Side-chain choices in a minibinder against a Rhodobacterales PH domain-containing protein

How do you grip a surface that offers so few polar groups? The site on this PH domain-containing protein from Rhodobacterales is mostly helical and rich in glycine, alanine and larger hydrophobic residues, with charged and hydrogen-bonding side chains in only a few places. A binder has to match the shape of the nonpolar surface without burying those polar groups unpaired. The candidate here is a 69-residue minibinder with two helices.

Target sequence: MAETDLKPDRSAYVRAHAWMAVIGMGGAMAVLWAVDSPHIWTGAAGGLAAIALRGWYMASEELAVVWTLTDTALTGPAERNIPLTQIKTTRAMGSYVQVITRTGDKHLIKYQADPAATLHAIERAKA

Starting binder sequence: QDEEYLKKVKKFLELQAIVAAIVIYIVKEEKKKKKEEGEDEEEEEEVEEEIEIITKAYIIFLYFQLLFL

Co-folded model of the target and the binder:
């Protein structure tokens, strides 16, 4: 069986950061509103700027992370090698796919264009 | 490797601190303008308390961001 690369998707990366921005802006607005601050919009702009900076600054690192699925193992960055027999649980979390090993180690395959497809590919190879 | 990633995370935190400093500067400038217009007579101690709350909220938000790195 050929190797399958589980590449991060740029659109999923942008959507994840859009959600983080909504949470960050909403949180800032809620906190400042609760303390009766007149600076709610300044806080919202700050939250957006922080997430925009995160998205821009970390993109080269996060979009370069590729996991590879073979018929025997799931391999990732930093020479991680997870035998398929050691995969206990695989689940989708937004644009991420979480892999939990029998030893309790947790790994995230981030920013998948189709997390359900990634999940099914791992489960099929594991079977 | 892990050391190179930690250097990038450190730089990320430094950039986030700059964003926080800019936000706090803007808040201080808005308070200064309102005092000059006579619309807001808040004491400086109350302004400092608001800035502390903003700073704490930003720190919590920064920890939230780190959970997803």
């Amino acid at each position: 069986m050929a190797e399958t690369d589980l590449k991060p998707d740029r659109s999923a990366y942008v959507r994840a950061h859009a959600w983080m921005a909504v949470i960050g802006m909403g949180g800032a607005m809620a906190v400042l509103w609760a303390v009766d601050s007149p600076h709610i919009w300044t806080g919202a702009a700050g939250g957006l700027a922080a997430i925009a900076l995160r998205g821009w600054y970390m993109a080269s690192e996060e979009l370069a992370v590729v996991w590879t699925l073979t018929d025997t193992a799931l391999t990732g960055p930093a020479e991680r090698n997870i035998p398929l027999t050691q995969i206990k649980t695989t689940r989708a979390m937004g644009s991420y796919v979480q892999v939990i090993t029998r030893t309790g180690d947790k790994h995230l395959i981030k920013y998948q264009a189709d997390p359900a497809a990634t999940l099914h590919a791992i489960e099929r190879a594991k079977a | 490797q892990d050391e190179e990633y930690l250097k990038k995370v450190k730089k990320f935190l430094e950039l986030q601190a700059i964003v926080a400093a800019i936000v706090i500067y803007i808040v201080k400038e808005e308070k200064k303008k309102k005092k000059e217009e006579g619309e807001d007579e808040e004491e400086e101690e109350e302004v400092e308390e608001e800035i502390e709350i903003i700073t704490k909220a930003y720190i919590i938000f920064l920890y939230f961001q780190l959970l997803f790195l």

Every gain, loss or lack of change described here is a computational estimate, and the structures are likewise modelled rather than measured. Each variant adds one mutation to the reference, meaning the best design so far, which at first is the starting binder.

1. Mutating lysine 8 to arginine is predicted to impair binding. In the reference, Lys8 on the binder's first helix lies against target Tyr57, Met58 and Glu61 and hydrogen-bonds to target Ser60. The variant cannot be placed reliably on the target, so its new contacts are unknown. Since arginine keeps the positive charge, the shape of lysine probably matters as well. The reference stays.

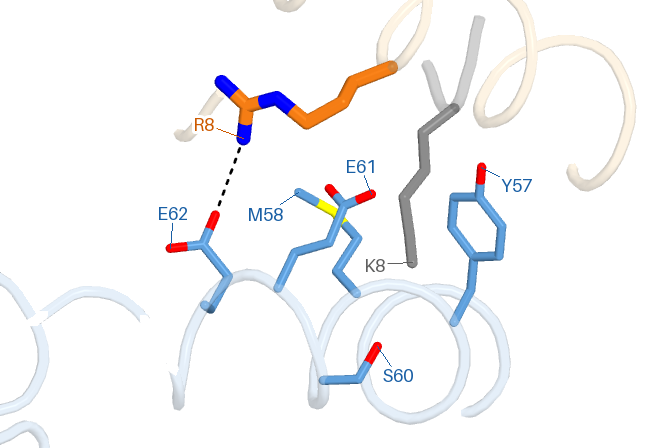
Lysine 8 to arginine, with the old side chain in gray, the new one in orange, and target Tyr57, Met58, Ser60, Glu61 and Glu62 in blue. Dashes in these pictures mark polar contacts in a single prediction; some don't hold up in repeat predictions, and the text doesn't count them.

2. With valine 19 to phenylalanine, computed binding goes down. Binder Val19, midway along the first helix, rests on target Ala50, and the variant has no dependable bound model. An alanine lets a neighboring helix approach closely, so a plausible reading is that there is too little room for an aromatic ring. Valine is kept.

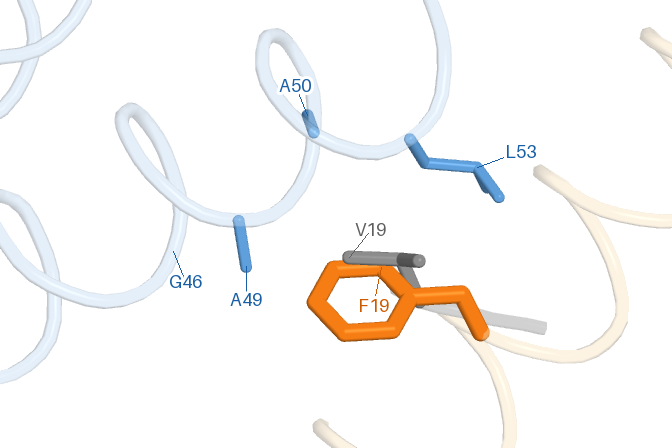
Valine 19 to phenylalanine, beside target Gly46, Ala49, Ala50 and Leu53.

3. Changing lysine 11 to tryptophan is expected to hurt. Lys11 in the binder's first helix lies against target Tyr57, a reasonable pairing because the methylene chain of lysine can cover a ring while its charge stays in water. Tryptophan could stack on tyrosine in principle, but no trustworthy arrangement emerges, perhaps because the rigid indole cannot adapt as lysine does. The mutation is dropped.

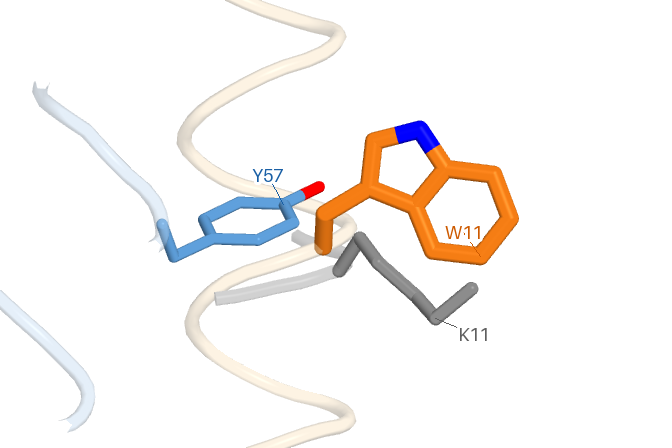
Lysine 11 to tryptophan near target Tyr57, with the variant overlaid on the reference pose.

4. Phenylalanine 12 to arginine sends computed binding sharply down. Binder Phe12, also on the first helix, sits among target Arg54, Tyr57 and Met58. The variant's placement is uncertain, but the likely trouble is that it trades a hydrophobic ring for a positive charge next to the target's own arginine. Phe12 remains in the reference.

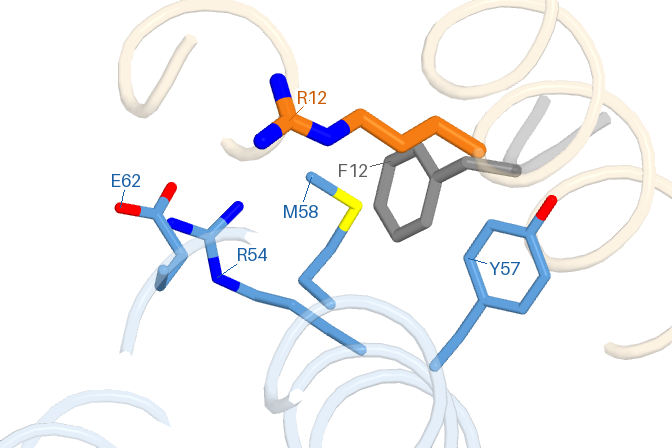
Phenylalanine 12 to arginine, overlaid on the reference pose, with target Arg54, Tyr57, Met58 and Glu62.

5. Leucine 69 to aspartate is predicted to impair binding. Leu69 is the binder's terminal residue, just past the second helix, and it touches target Arg54 and Met58. One might imagine aspartate pairing with that arginine, but there is no reliable complex to support the idea. Losing the nonpolar contact may be the greater cost, and leucine stays.

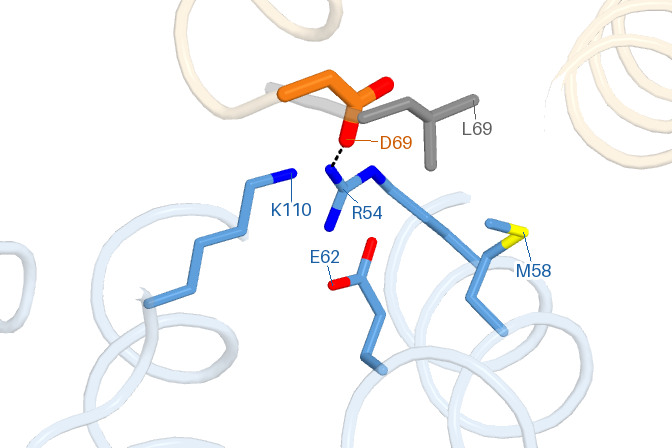
Leucine 69 to aspartate, with target Arg54, Met58, Glu62 and Lys110.

6. Valine 27 to isoleucine leaves computed binding essentially unchanged. At this position late in the first helix, either side chain contacts target His39 and Thr42. Both are beta-branched and hydrophobic, and the extra carbon reaches no new partner, which fits the neutral result. The reference keeps valine.

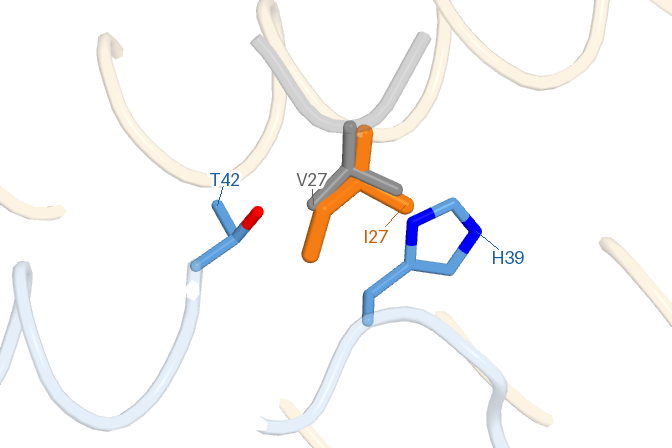
Valine 27 to isoleucine, next to target His39 and Thr42.

7. Computed binding goes down on changing glutamate 30 to asparagine. Binder Glu30, toward the end of the first helix, leans on target His39 and hydrogen-bonds to target Thr42. Asparagine is shorter and uncharged, so it may fail to reach these partners, although the variant's model is too uncertain to confirm that. Glutamate is retained.

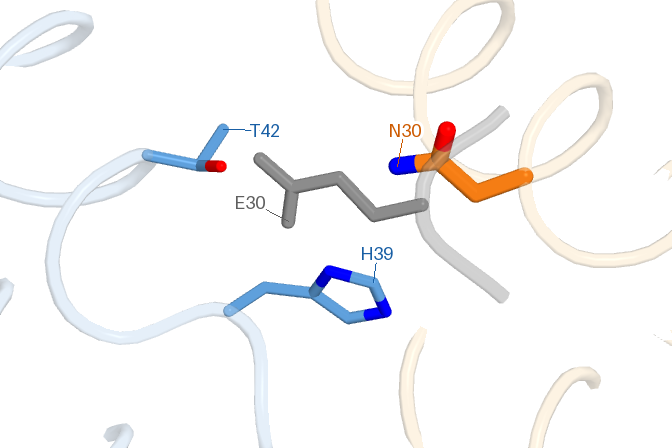
Glutamate 30 to asparagine, with target His39 and Thr42.

8. Lysine 8 to tryptophan is expected to hurt badly. The mutation removes the flexible chain that runs along target Tyr57, Met58 and Glu61, together with the amine that can bond to target Ser60. No well-defined binding mode takes its place. Presumably a broad, rigid ring suits this spot poorly, and the reference is unchanged.

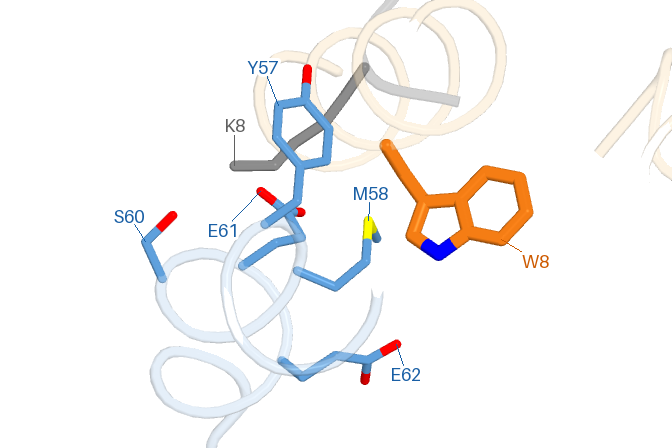
Lysine 8 to tryptophan, superimposed on the reference pose, with target Tyr57, Met58, Ser60, Glu61 and Glu62.

9. Alanine 57 to valine is predicted to improve binding. Ala57 on the binder's second helix only grazes target Val31, whereas valine fits against target Ala28, Val31 and Leu32. Its two extra methyl groups appear to fill a gap over this hydrophobic patch. Contacts also shift on the first helix: binder Val23 meets target Thr42, and binder Ile26 and Val27 meet target Trp41. Meanwhile, binder Glu30 loses its hydrogen bond to target Thr42, and binder Lys31 draws away from target His39. This variant becomes the reference.

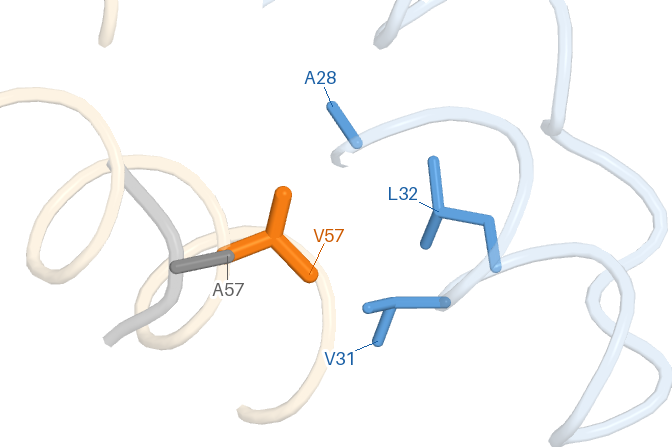
Alanine 57 to valine, facing target Ala28, Val31 and Leu32.

10. With lysine 8 to phenylalanine, computed binding goes down steeply. In the new reference, binder Lys8 still lies along target Tyr57, Met58 and Glu61, while the variant has no clear docking position. Phenylalanine offers nonpolar surface but nothing to complement the nearby glutamate, which may be why it fares poorly, as tryptophan does. Lysine stays.

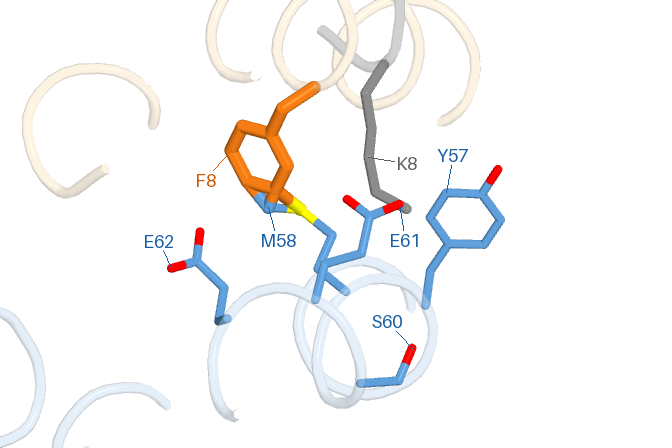
Lysine 8 to phenylalanine, among target Tyr57, Met58, Ser60, Glu61 and Glu62.

11. Phenylalanine 64 to aspartate is predicted to impair binding severely. Phe64, late in the binder's second helix, covers target Met20 and Ile23, and aspartate makes no lasting contact with the target. Two other contacts go as well: binder Val19 with target Ala50, and binder Phe68 with target Met20. A short carboxylate is costly to remove from water and probably cannot replace a ring on this greasy patch. The mutation is not carried forward.

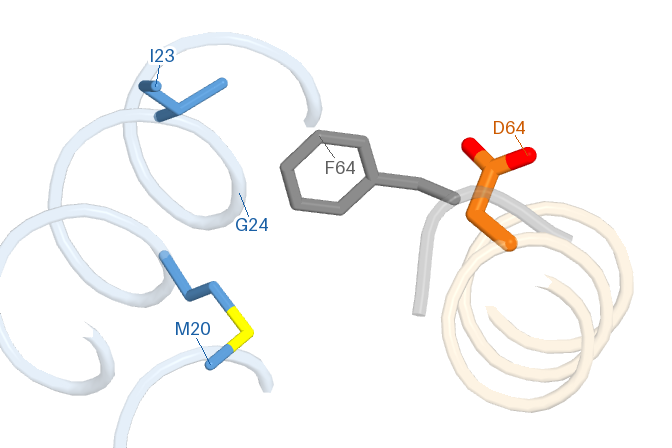
Phenylalanine 64 to aspartate, opposite target Met20, Ile23 and Gly24.

12. Mutating glutamine 16 to arginine is expected to hurt a great deal. Gln16 on the binder's first helix touches target Ala50 and hydrogen-bonds to its backbone, a useful way to make a polar contact where side chains offer none. The variant yields no credible complex. Arginine may be too long to reproduce that geometry, and it would bring a charge into largely nonpolar surroundings near target Arg54. Glutamine is kept.

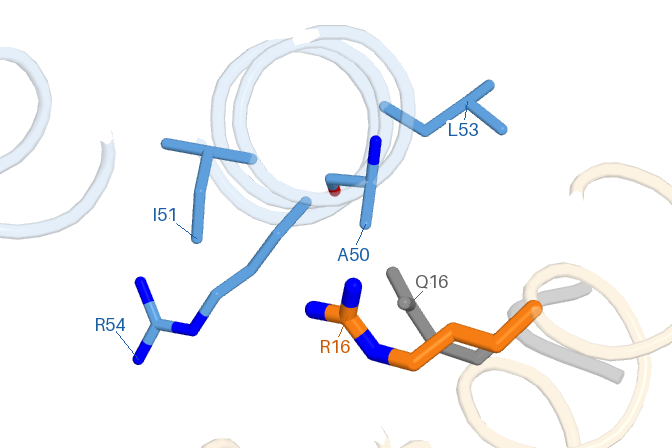
Glutamine 16 to arginine, with target Ala50, Ile51, Leu53 and Arg54.

13. Lysine 8 to glutamate takes computed binding far down. Lysine contacts target Tyr57, Met58 and Glu61, but where the glutamate would sit is unresolved. Reversing the charge beside target Glu61 could turn attraction into repulsion. Taken with the arginine and aromatic variants, this suggests that the position needs both a slim chain and a positive tip. The reference stands.

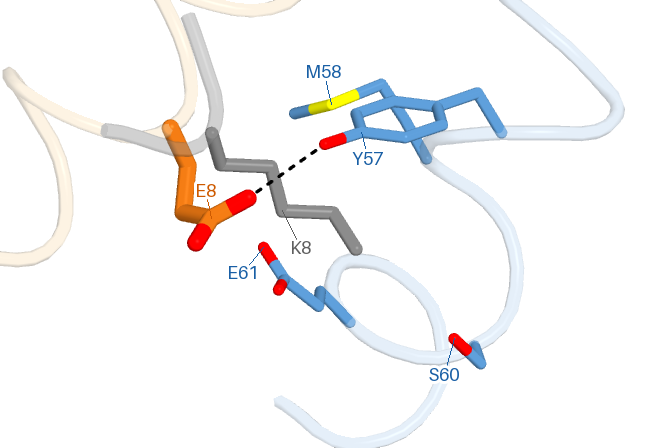
Lysine 8 to glutamate, beside target Tyr57, Met58, Ser60 and Glu61.

14. With lysine 31 to tyrosine, computed binding goes up. Lys31, toward the end of the binder's first helix, only brushes target His39 in the reference. Tyrosine settles against that histidine, and neighboring binder Glu30 gains a hydrogen bond to it. The flat ring seems to give the imidazole a better surface to rest on, and may help position it for the glutamate. Tyr31 joins Val57 in the new reference.

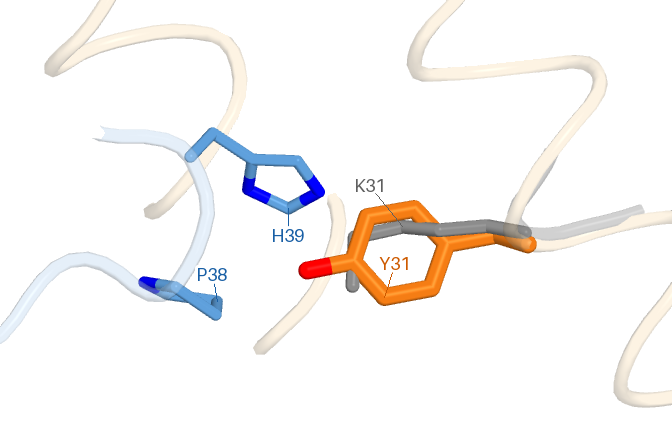
Lysine 31 to tyrosine, near target Pro38 and His39.

15. Valine 57 to leucine is predicted to impair binding. In the current reference, binder Val57 contacts target Ala28 and Leu32, and leucine keeps both while adding target Val31. Elsewhere, however, binder Val19, Ile54 and Phe64 lose their contacts with target Ala50, His39 and Gly24, respectively. The longer side chain may prop the binder away from the surface, so that a local gain costs packing across the interface. Valine is retained.

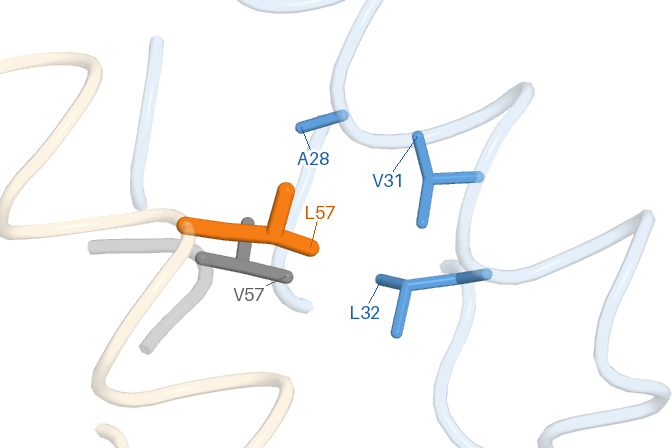
Valine 57 to leucine, facing target Ala28, Val31 and Leu32.

16. Changing phenylalanine 12 to leucine is expected to help. Leucine preserves the contacts with target Arg54, Tyr57 and Met58 and adds target Leu53. Binder Tyr5 now touches target Met58 and hydrogen-bonds to target Glu62, while binder Val23 reaches target Trp41. In exchange, binder Val19 and Ile53 lose touch with target Ala50 and Val35, and binder Tyr58 loses a hydrogen bond to the backbone of target Thr42. Unlike arginine, leucine keeps the position hydrophobic, and its smaller size may let the first helix seat better. This variant becomes the reference.

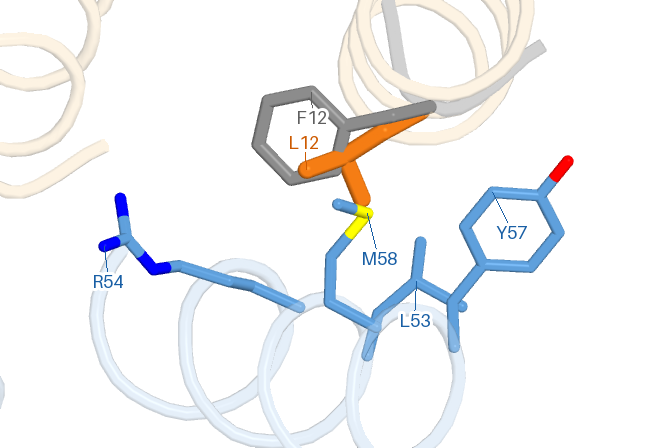
Phenylalanine 12 to leucine, with target Leu53, Arg54, Tyr57 and Met58.

The best design overall is variant 16, which combines alanine 57 to valine, lysine 31 to tyrosine and phenylalanine 12 to leucine. Its predicted binding is far better than that of the starting binder, and its interface is modelled with confidence.

Final binder sequence: QDEEYLKKVKKLLELQAIVAAIVIYIVKEEYKKKKEEGEDEEEEEEVEEEIEIITKVYIIFLYFQLLFL

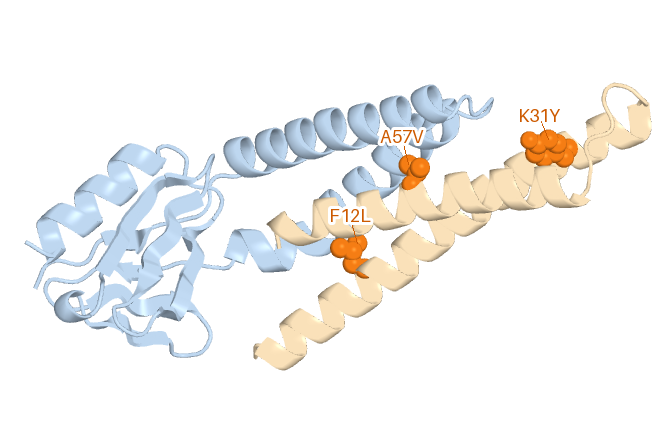
The whole final complex, with the target in pale blue, the binder in pale orange and the side chains that differ from the start as orange spheres.

For this target, the predictions favor hydrophobic side chains sized to their patch. At binder position 57, over target Ala28, Val31 and Leu32, valine does better than either alanine or leucine. Binder position 12, against target Leu53, Arg54, Tyr57 and Met58, does best with leucine. The binder's Phe64 and Leu69 are both preferred to aspartate, its Val19 is preferred to a bulky ring, and its position 27 accepts valine or isoleucine. Binder Leu15, Phe61, Gln65 and Phe68 also line the modelled interface, though no variant tests them.

The predictions also favor specific partners for the target's polar and aromatic groups: binder Lys8 beside target Ser60 and Glu61, binder Lys11 on target Tyr57, binder Gln16 at the backbone of target Ala50, and binder Glu30 and Tyr31 around target His39. They argue against charges at binder positions 12, 16, 64 and 69, aromatic rings at 8, 11 and 19, and shortening Glu30 to asparagine. Even a conservative mutation needs checking across the whole interface, because one added contact can come with several lost elsewhere.